Researcher: Which surface does the binder cover on this anti-sigma factor antagonist from Amycolatopsis thermoflava? Here are the sequences, with the nanobody numbered sequentially along its chain.

Target: MEGSERQREWPQDVWDVAAVTVEHVDTIVVVTARGDFDLVTVPRLRAALAQALAGEPSPAVLVVDLTEVTFFGAAAMAALLEAGEIGGESTELRLAASEQSQRFLRIGGLDQIFTLYRSLEGALST

Starting nanobody: EVQLVESGGGVVQPGGSLRLSCVASRIITDSDIMAWYRQTPGNQRDWLATILSGNIAVYADSVKGRFTVSRDNAKNTVYLQMNSLRPEDTALYYCRDFRRKYWGQGTLVTVSS

Modelled complex:
Amino acid sequence: MEGSERQREWPQDVWDVAAVTVEHVDTIVVVTARGDFDLVTVPRLRAALAQALAGEPSPAVLVVDLTEVTFFGAAAMAALLEAGEIGGESTELRLAASEQSQRFLRIGGLDQIFTLYRSLEGALST
Amino acid sequence: EVQLVESGGGVVQPGGSLRLSCVASRIITDSDIMAWYRQTPGNQRDWLATILSGNIAVYADSVKGRFTVSRDNAKNTVYLQMNSLRPEDTALYYCRDFRRKYWGQGTLVTVSS
Repeated sequence: MEGSERQREWPQDVWDVAAVTVEHVDTIVVVTARGDFDLVTVPRLRAALAQALAGEPSPAVLVVDLTEVTFFGAAAMAALLEAGEIGGESTELRLAASEQSQRFLRIGGLDQIFTLYRSLEGALST
Repeated sequence: EVQLVESGGGVVQPGGSLRLSCVASRIITDSDIMAWYRQTPGNQRDWLATILSGNIAVYADSVKGRFTVSRDNAKNTVYLQMNSLRPEDTALYYCRDFRRKYWGQGTLVTVSS
């Protein structure tokens, strides 16, 4: 019965409207998100943020690259707030966001909480 | 100096309801971000709910559907309505002004049978 192994082949970005990856760039962890993040898709983002913050030692800087995000709803804002709390004073959380995604963040006031950068390069080069 | 004063805690039975209040010593507007947390002895503070700019409310999964955050800017007050309370909701509850990183003194909620 080979049918049970097909479940391991469903990459989340193939039939999902959202994709999330985690990368290490020197001492900075980068979580990259693409697509729409609503109540259904946010668990992937939340899991990636938790994974990024669980490193030993926890990262001094976590960059969340939202530049290819097309929708960022209240559930996604909650995930970022949770990540900020997990990181505490140990991890600086930076957001890279396109002009479109910055608008979503500013409507919620997240620019009052997090530093927004216009590009991933900007968020990395401090 | 900004002060936040939580109140409304108390002892309730499982399934009960409480409304917590957080009064700020400054004027609160719809652009302010305010949040509720709780803490049990020996544990980190748990985030519960945030009211964002534009009165967008967001919740932790553990309280979604049971807790509601709101504000009344005329009274410089943020509320946490807690319904369907459970023994694991027993904790010291804090409000927070996100921009200024200020905490209140907390108000104790005990849910016991």

Modeller: It covers a largely nonpolar helical patch formed by the target's A74, M77, A78, L81 and I113, beside a turn at G108 and G109. The target's polar E82, E85 and Q112 lie at the edges. All structures and effects on binding here are a model's predictions, not measurements.

Researcher: What does S53V do in the binder's CDR2?

Modeller: S53 lies against the target's G108, bonding backbone to backbone, and hydrogen-bonds to Q112. Valine ranks better and enters the incumbent, the best design so far. It keeps the backbone bond and also covers G109, while the binder's R99 picks up a bond to Q112. The glycine turn may prefer a neighbor without a hydroxyl.

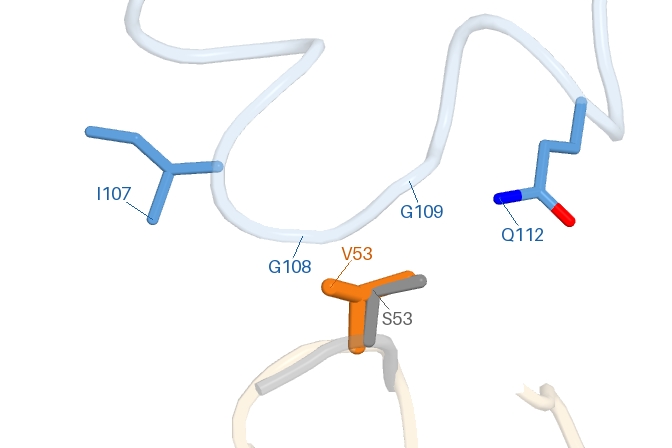
S53V beside the target's G108, G109 and Q112, with the old side chain gray, the new one orange and target residues blue. These views use one predicted model apiece and draw its polar contacts as dashes; the description keeps to bonds found in a majority of the models.

Researcher: And S31N+L52I+Y59F?

Modeller: S31 in CDR1 grazes the target's Q112. In CDR2, L52 rests on M77 and G108, and Y59 brushes E82. The trio is strongly disfavored by the calculation and yields no reliable pose. Isoleucine's earlier branching might fit badly, but the substitutions cannot be separated.

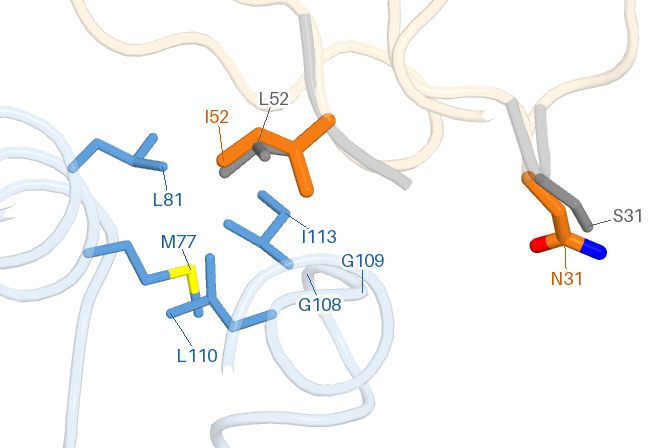
L52I and S31N overlaid on the earlier pose, near the target's M77, L81 and G108.

Researcher: How does T50L fare?

Modeller: T50, in CDR2, hardly reaches the target's L81. Predicted binding is improved, and L50 is carried forward. Leucine meets both A78 and L81, probably filling nonpolar space that threonine leaves open. The gain comes despite lost contacts elsewhere, including the bond from R99 to the target's Q112.

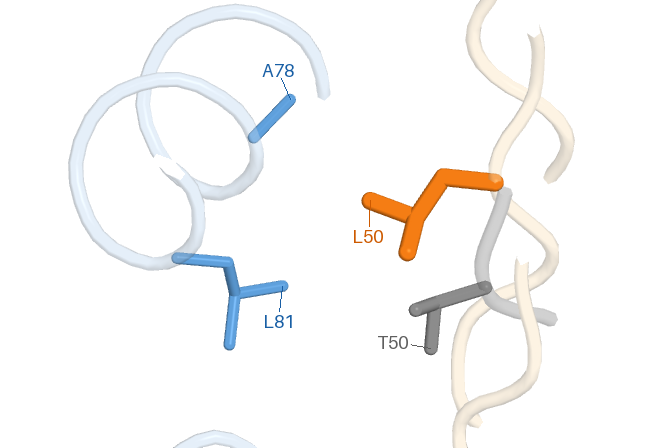
T50L beside the target's A78 and L81.

Researcher: What about R96A in CDR3?

Modeller: R96 forms a salt bridge with the target's E85. Alanine ranks far worse, with no dependable pose. It has neither the reach nor the charge to pair with glutamate, suggesting that the bridge anchors this edge.

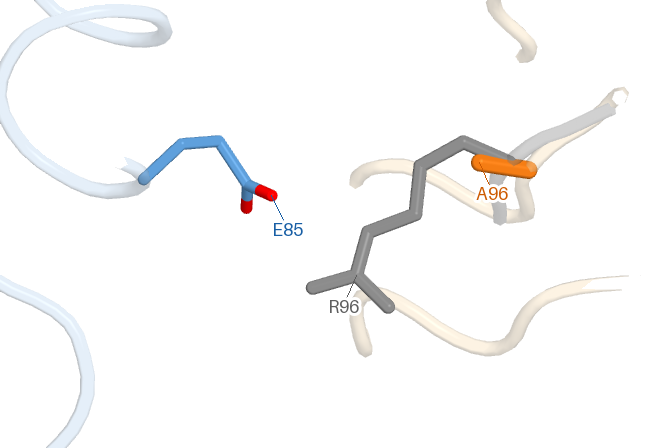
R96A overlaid on the earlier pose, with the target's E85.

Researcher: What happens with V53G?

Modeller: V53 covers the target's G108 and G109 and holds the backbone bond to G108. Predicted binding is essentially unchanged, so valine stays. Glycine loses the packing but keeps the bond, while the binder's S31 and R99 gain hydrogen bonds to Q112. Valine's packing therefore seems dispensable, or easily compensated.

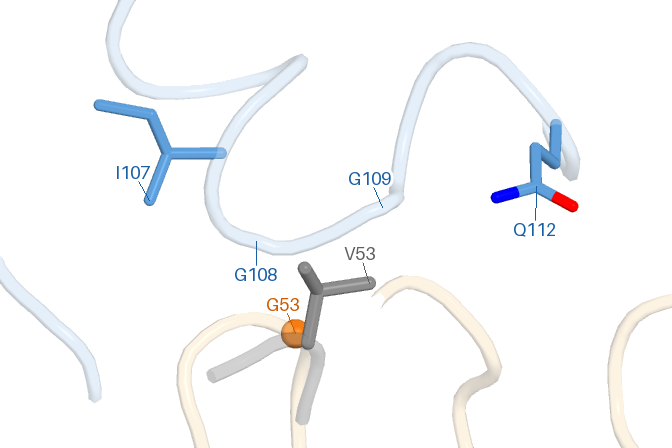
V53G beside the target's G108, G109 and Q112.

Researcher: And I33Q in CDR1?

Modeller: I33 nestles against the target's G109 and I113. Glutamine is heavily disfavored, and the model cannot place the binder confidently. A polar amide probably pays to shed water here without finding a partner.

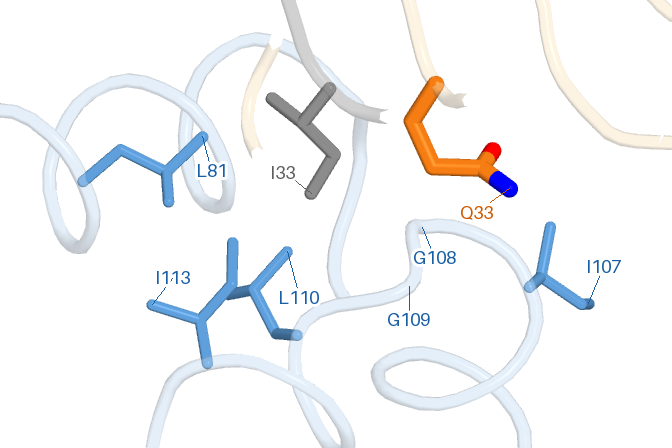
I33Q near the target's G109 and I113.

Researcher: How about S31N+L52A+V53G?

Modeller: S31 has a backbone hydrogen bond with the target's Q112, L52 touches A74, M77 and G108, and V53 sits on the glycine turn. Predicted binding is sharply reduced, with no trustworthy pose. V53G alone is tolerated, so a cavity left by L52A is plausible, though this round does not isolate it.

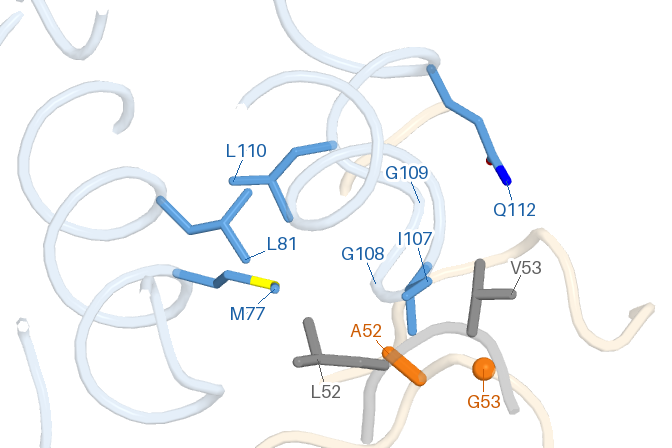
L52A and V53G overlaid on the earlier pose, near the target's M77, G108 and G109.

Researcher: What does L52F do?

Modeller: It replaces the leucine lying among the target's A74, M77 and G108. The design ranks much worse and has no convincing pose. Phenylalanine is also hydrophobic, so the likely problem is shape: a rigid ring where a compact branch fits.

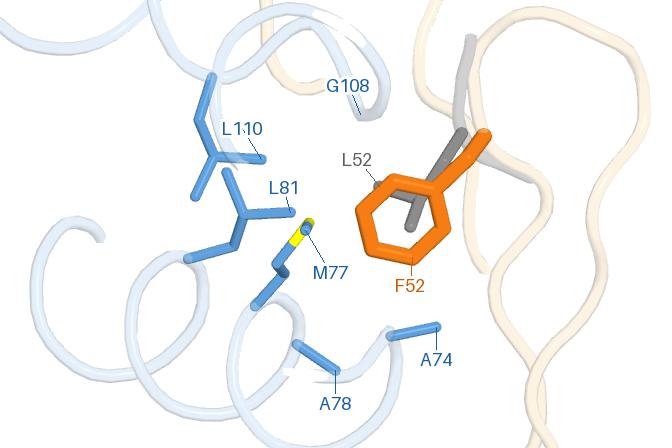
L52F among the target's A74, M77, L81 and G108.

Researcher: And L52Y+V58L+R99E?

Modeller: Besides that same leucine, this changes CDR2's V58, on the target's A74 and A78, and CDR3's R99, against Q112. The calculation strongly disfavors the set and settles on no pose. Added bulk or the reversed charge could be responsible.

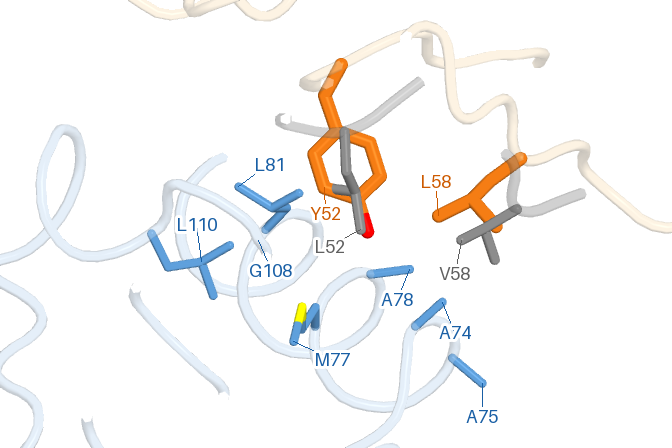
L52Y and V58L near the target's A74, M77 and A78.

Researcher: What comes of R99I?

Modeller: R99 leans on the target's Q112. Isoleucine ranks about level, so the incumbent keeps arginine. I99 reaches I113 as well as Q112, but the binder's L52 loses touch with G108, perhaps offsetting that. The positive charge appears unnecessary.

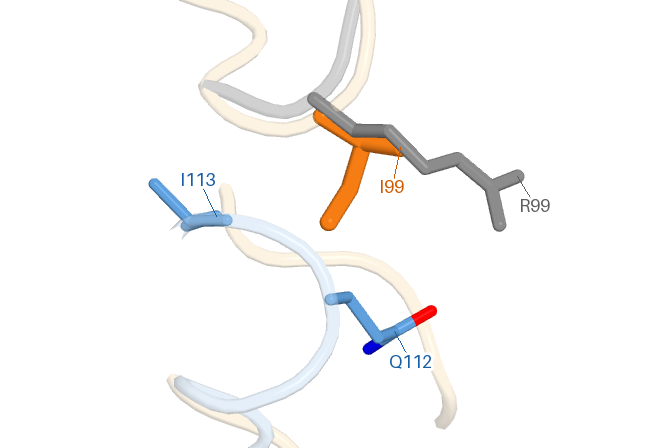
R99I beside the target's Q112 and I113.

Researcher: How does I56Y in CDR2 turn out?

Modeller: I56 only skims the target's A74 and I107. Predicted binding is greatly reduced. Tyrosine does settle against A74, but the binder's L52 comes away from G108. That loss also accompanies the neutral R99I, so the contacts do not explain the drop.

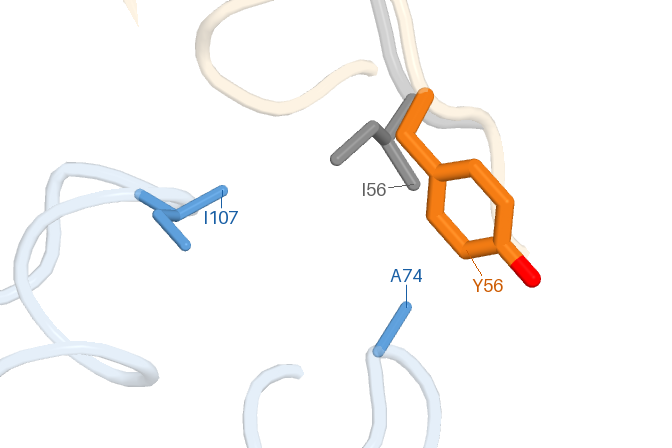
I56Y near the target's A74 and I107.

Researcher: And V58S?

Modeller: V58 covers the target's A74 and A78. Serine ranks far worse, leaving the pose uncertain. Alanine side chains offer a hydroxyl nothing to bond with, and the smaller residue probably leaves them poorly covered.

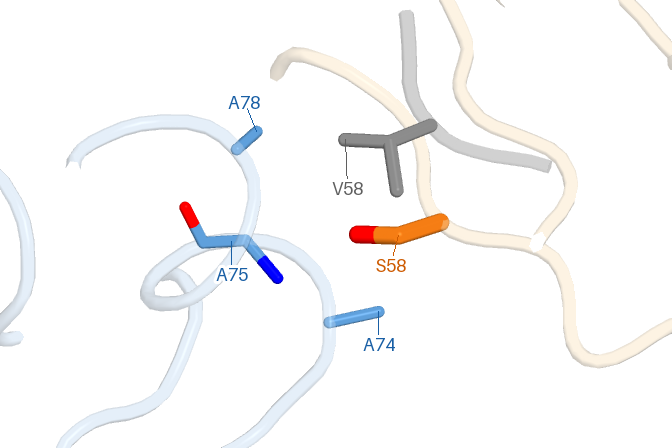
V58S beside the target's A74, A75 and A78.

Researcher: What about I28L+S31N+R99I?

Modeller: I28, in CDR1, has no lasting target contact, S31 has its backbone bond with the target's Q112, and R99 rests on Q112. The combination is favored and becomes the incumbent. L28 still makes no steady contact, N31 keeps the bond, and I99 adds I113. Since R99I alone is neutral, the gain seems to need one or both CDR1 substitutions, for reasons the contacts do not reveal.

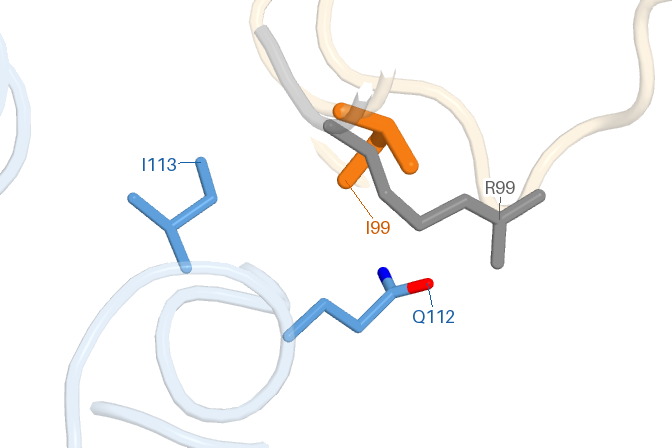
R99I, from the combined variant, beside the target's Q112 and I113.

Researcher: How does I99T compare?

Modeller: I99 lies across the target's Q112 and I113. Threonine is strongly disfavored and only brushes them. Isoleucine and arginine's long stem both offer more hydrocarbon, which is probably what this spot needs.

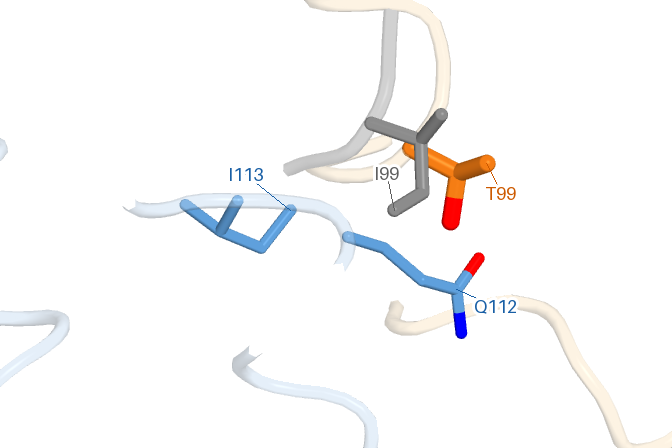
I99T beside the target's Q112 and I113.

Researcher: And R96I?

Modeller: R96 still pairs with the target's E85. Predicted binding falls steeply, and no reliable pose emerges. Alanine and isoleucine both fare badly, so nonpolar bulk apparently cannot replace a long, positive side chain.

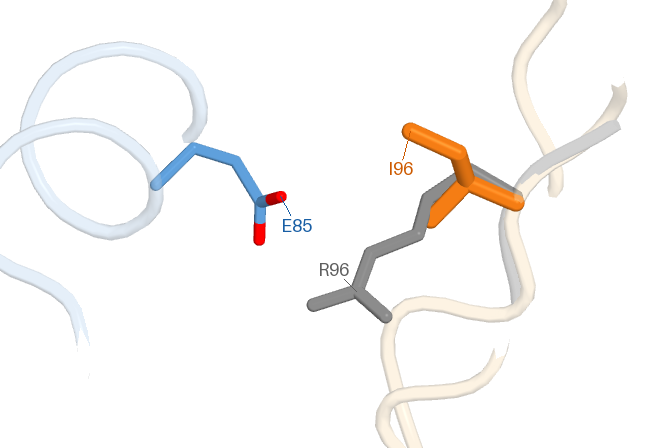
R96I overlaid on the earlier pose, with the target's E85.

Researcher: What happens with I33R+L52Y+F98S?

Modeller: I33 contacts the target's G109 and I113, L52 contacts A74, M77 and G108, and CDR3's F98 spans L81, E85 and I113. The variant ranks far worse, without a credible pose. It puts charge or polarity into hydrophobic positions, but no single substitution can be blamed.

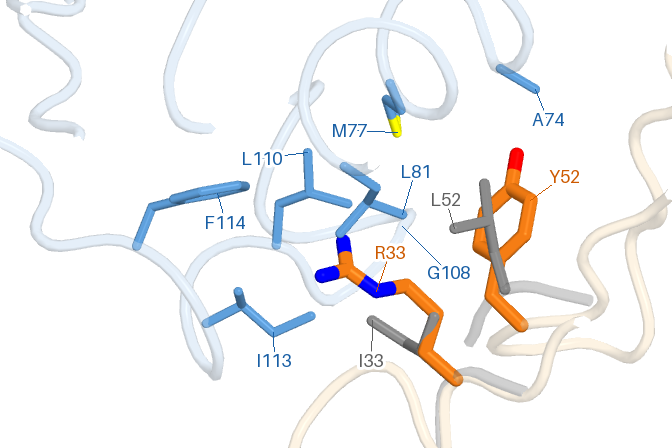
L52Y and I33R overlaid on the earlier pose, near the target's M77, L81 and I113.

Researcher: What about L52Y alone?

Modeller: L52 again starts against the target's A74, M77 and G108. Tyrosine is heavily disfavored. It additionally reaches A78, L81 and L110 and hydrogen-bonds to the backbone of G108, but the binder shifts. Its N31 loses the bond to Q112, and its I33 leaves G109 and I113. The ring seems to win local contacts at the expense of the overall fit.

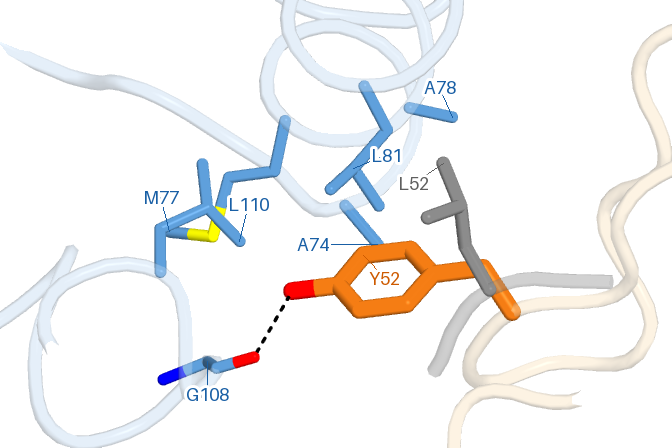
L52Y near the target's M77, L81 and G108, with the old binder overlaid on the new pose.

Researcher: Which design is best overall?

Modeller: The one carrying I28L+S31N+T50L+S53V+R99I. It ranks far better than the start, and its interface is predicted with confidence.

Final nanobody: EVQLVESGGGVVQPGGSLRLSCVASRILTDNDIMAWYRQTPGNQRDWLALILVGNIAVYADSVKGRFTVSRDNAKNTVYLQMNSLRPEDTALYYCRDFIRKYWGQGTLVTVSS

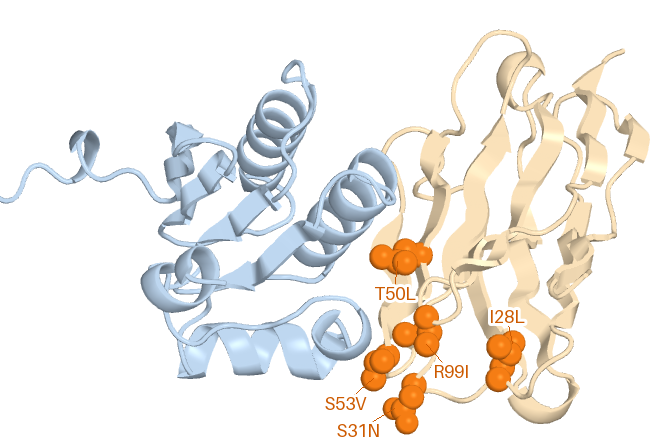
The final complex, with the target pale blue, the binder pale orange and side chains that differ from the start as orange spheres.

Researcher: So what does this target want from a binder?

Modeller: The predictions favor closely fitted aliphatic side chains over its nonpolar patch: L50 on the target's A78 and L81, L52 on A74, M77 and G108, V58 on the alanines, and I33 on G109 and I113. The binder's F98 also covers L81 and I113, though it is never varied alone.

At the edges, they favor R96 paired with the target's E85, and a side chain with ample hydrocarbon at binder position 99, beside Q112 and I113. Backbone bonds from binder positions 53 and 31 to G108 and Q112 persist in the best design, with valine or glycine serving at 53.

They disfavor aromatic rings at binder positions 52 and 56, glutamine at 33, small polar residues at 58 and 99, and removing the charge at 96. Extra contacts that displace the rest of the binder are not expected to help.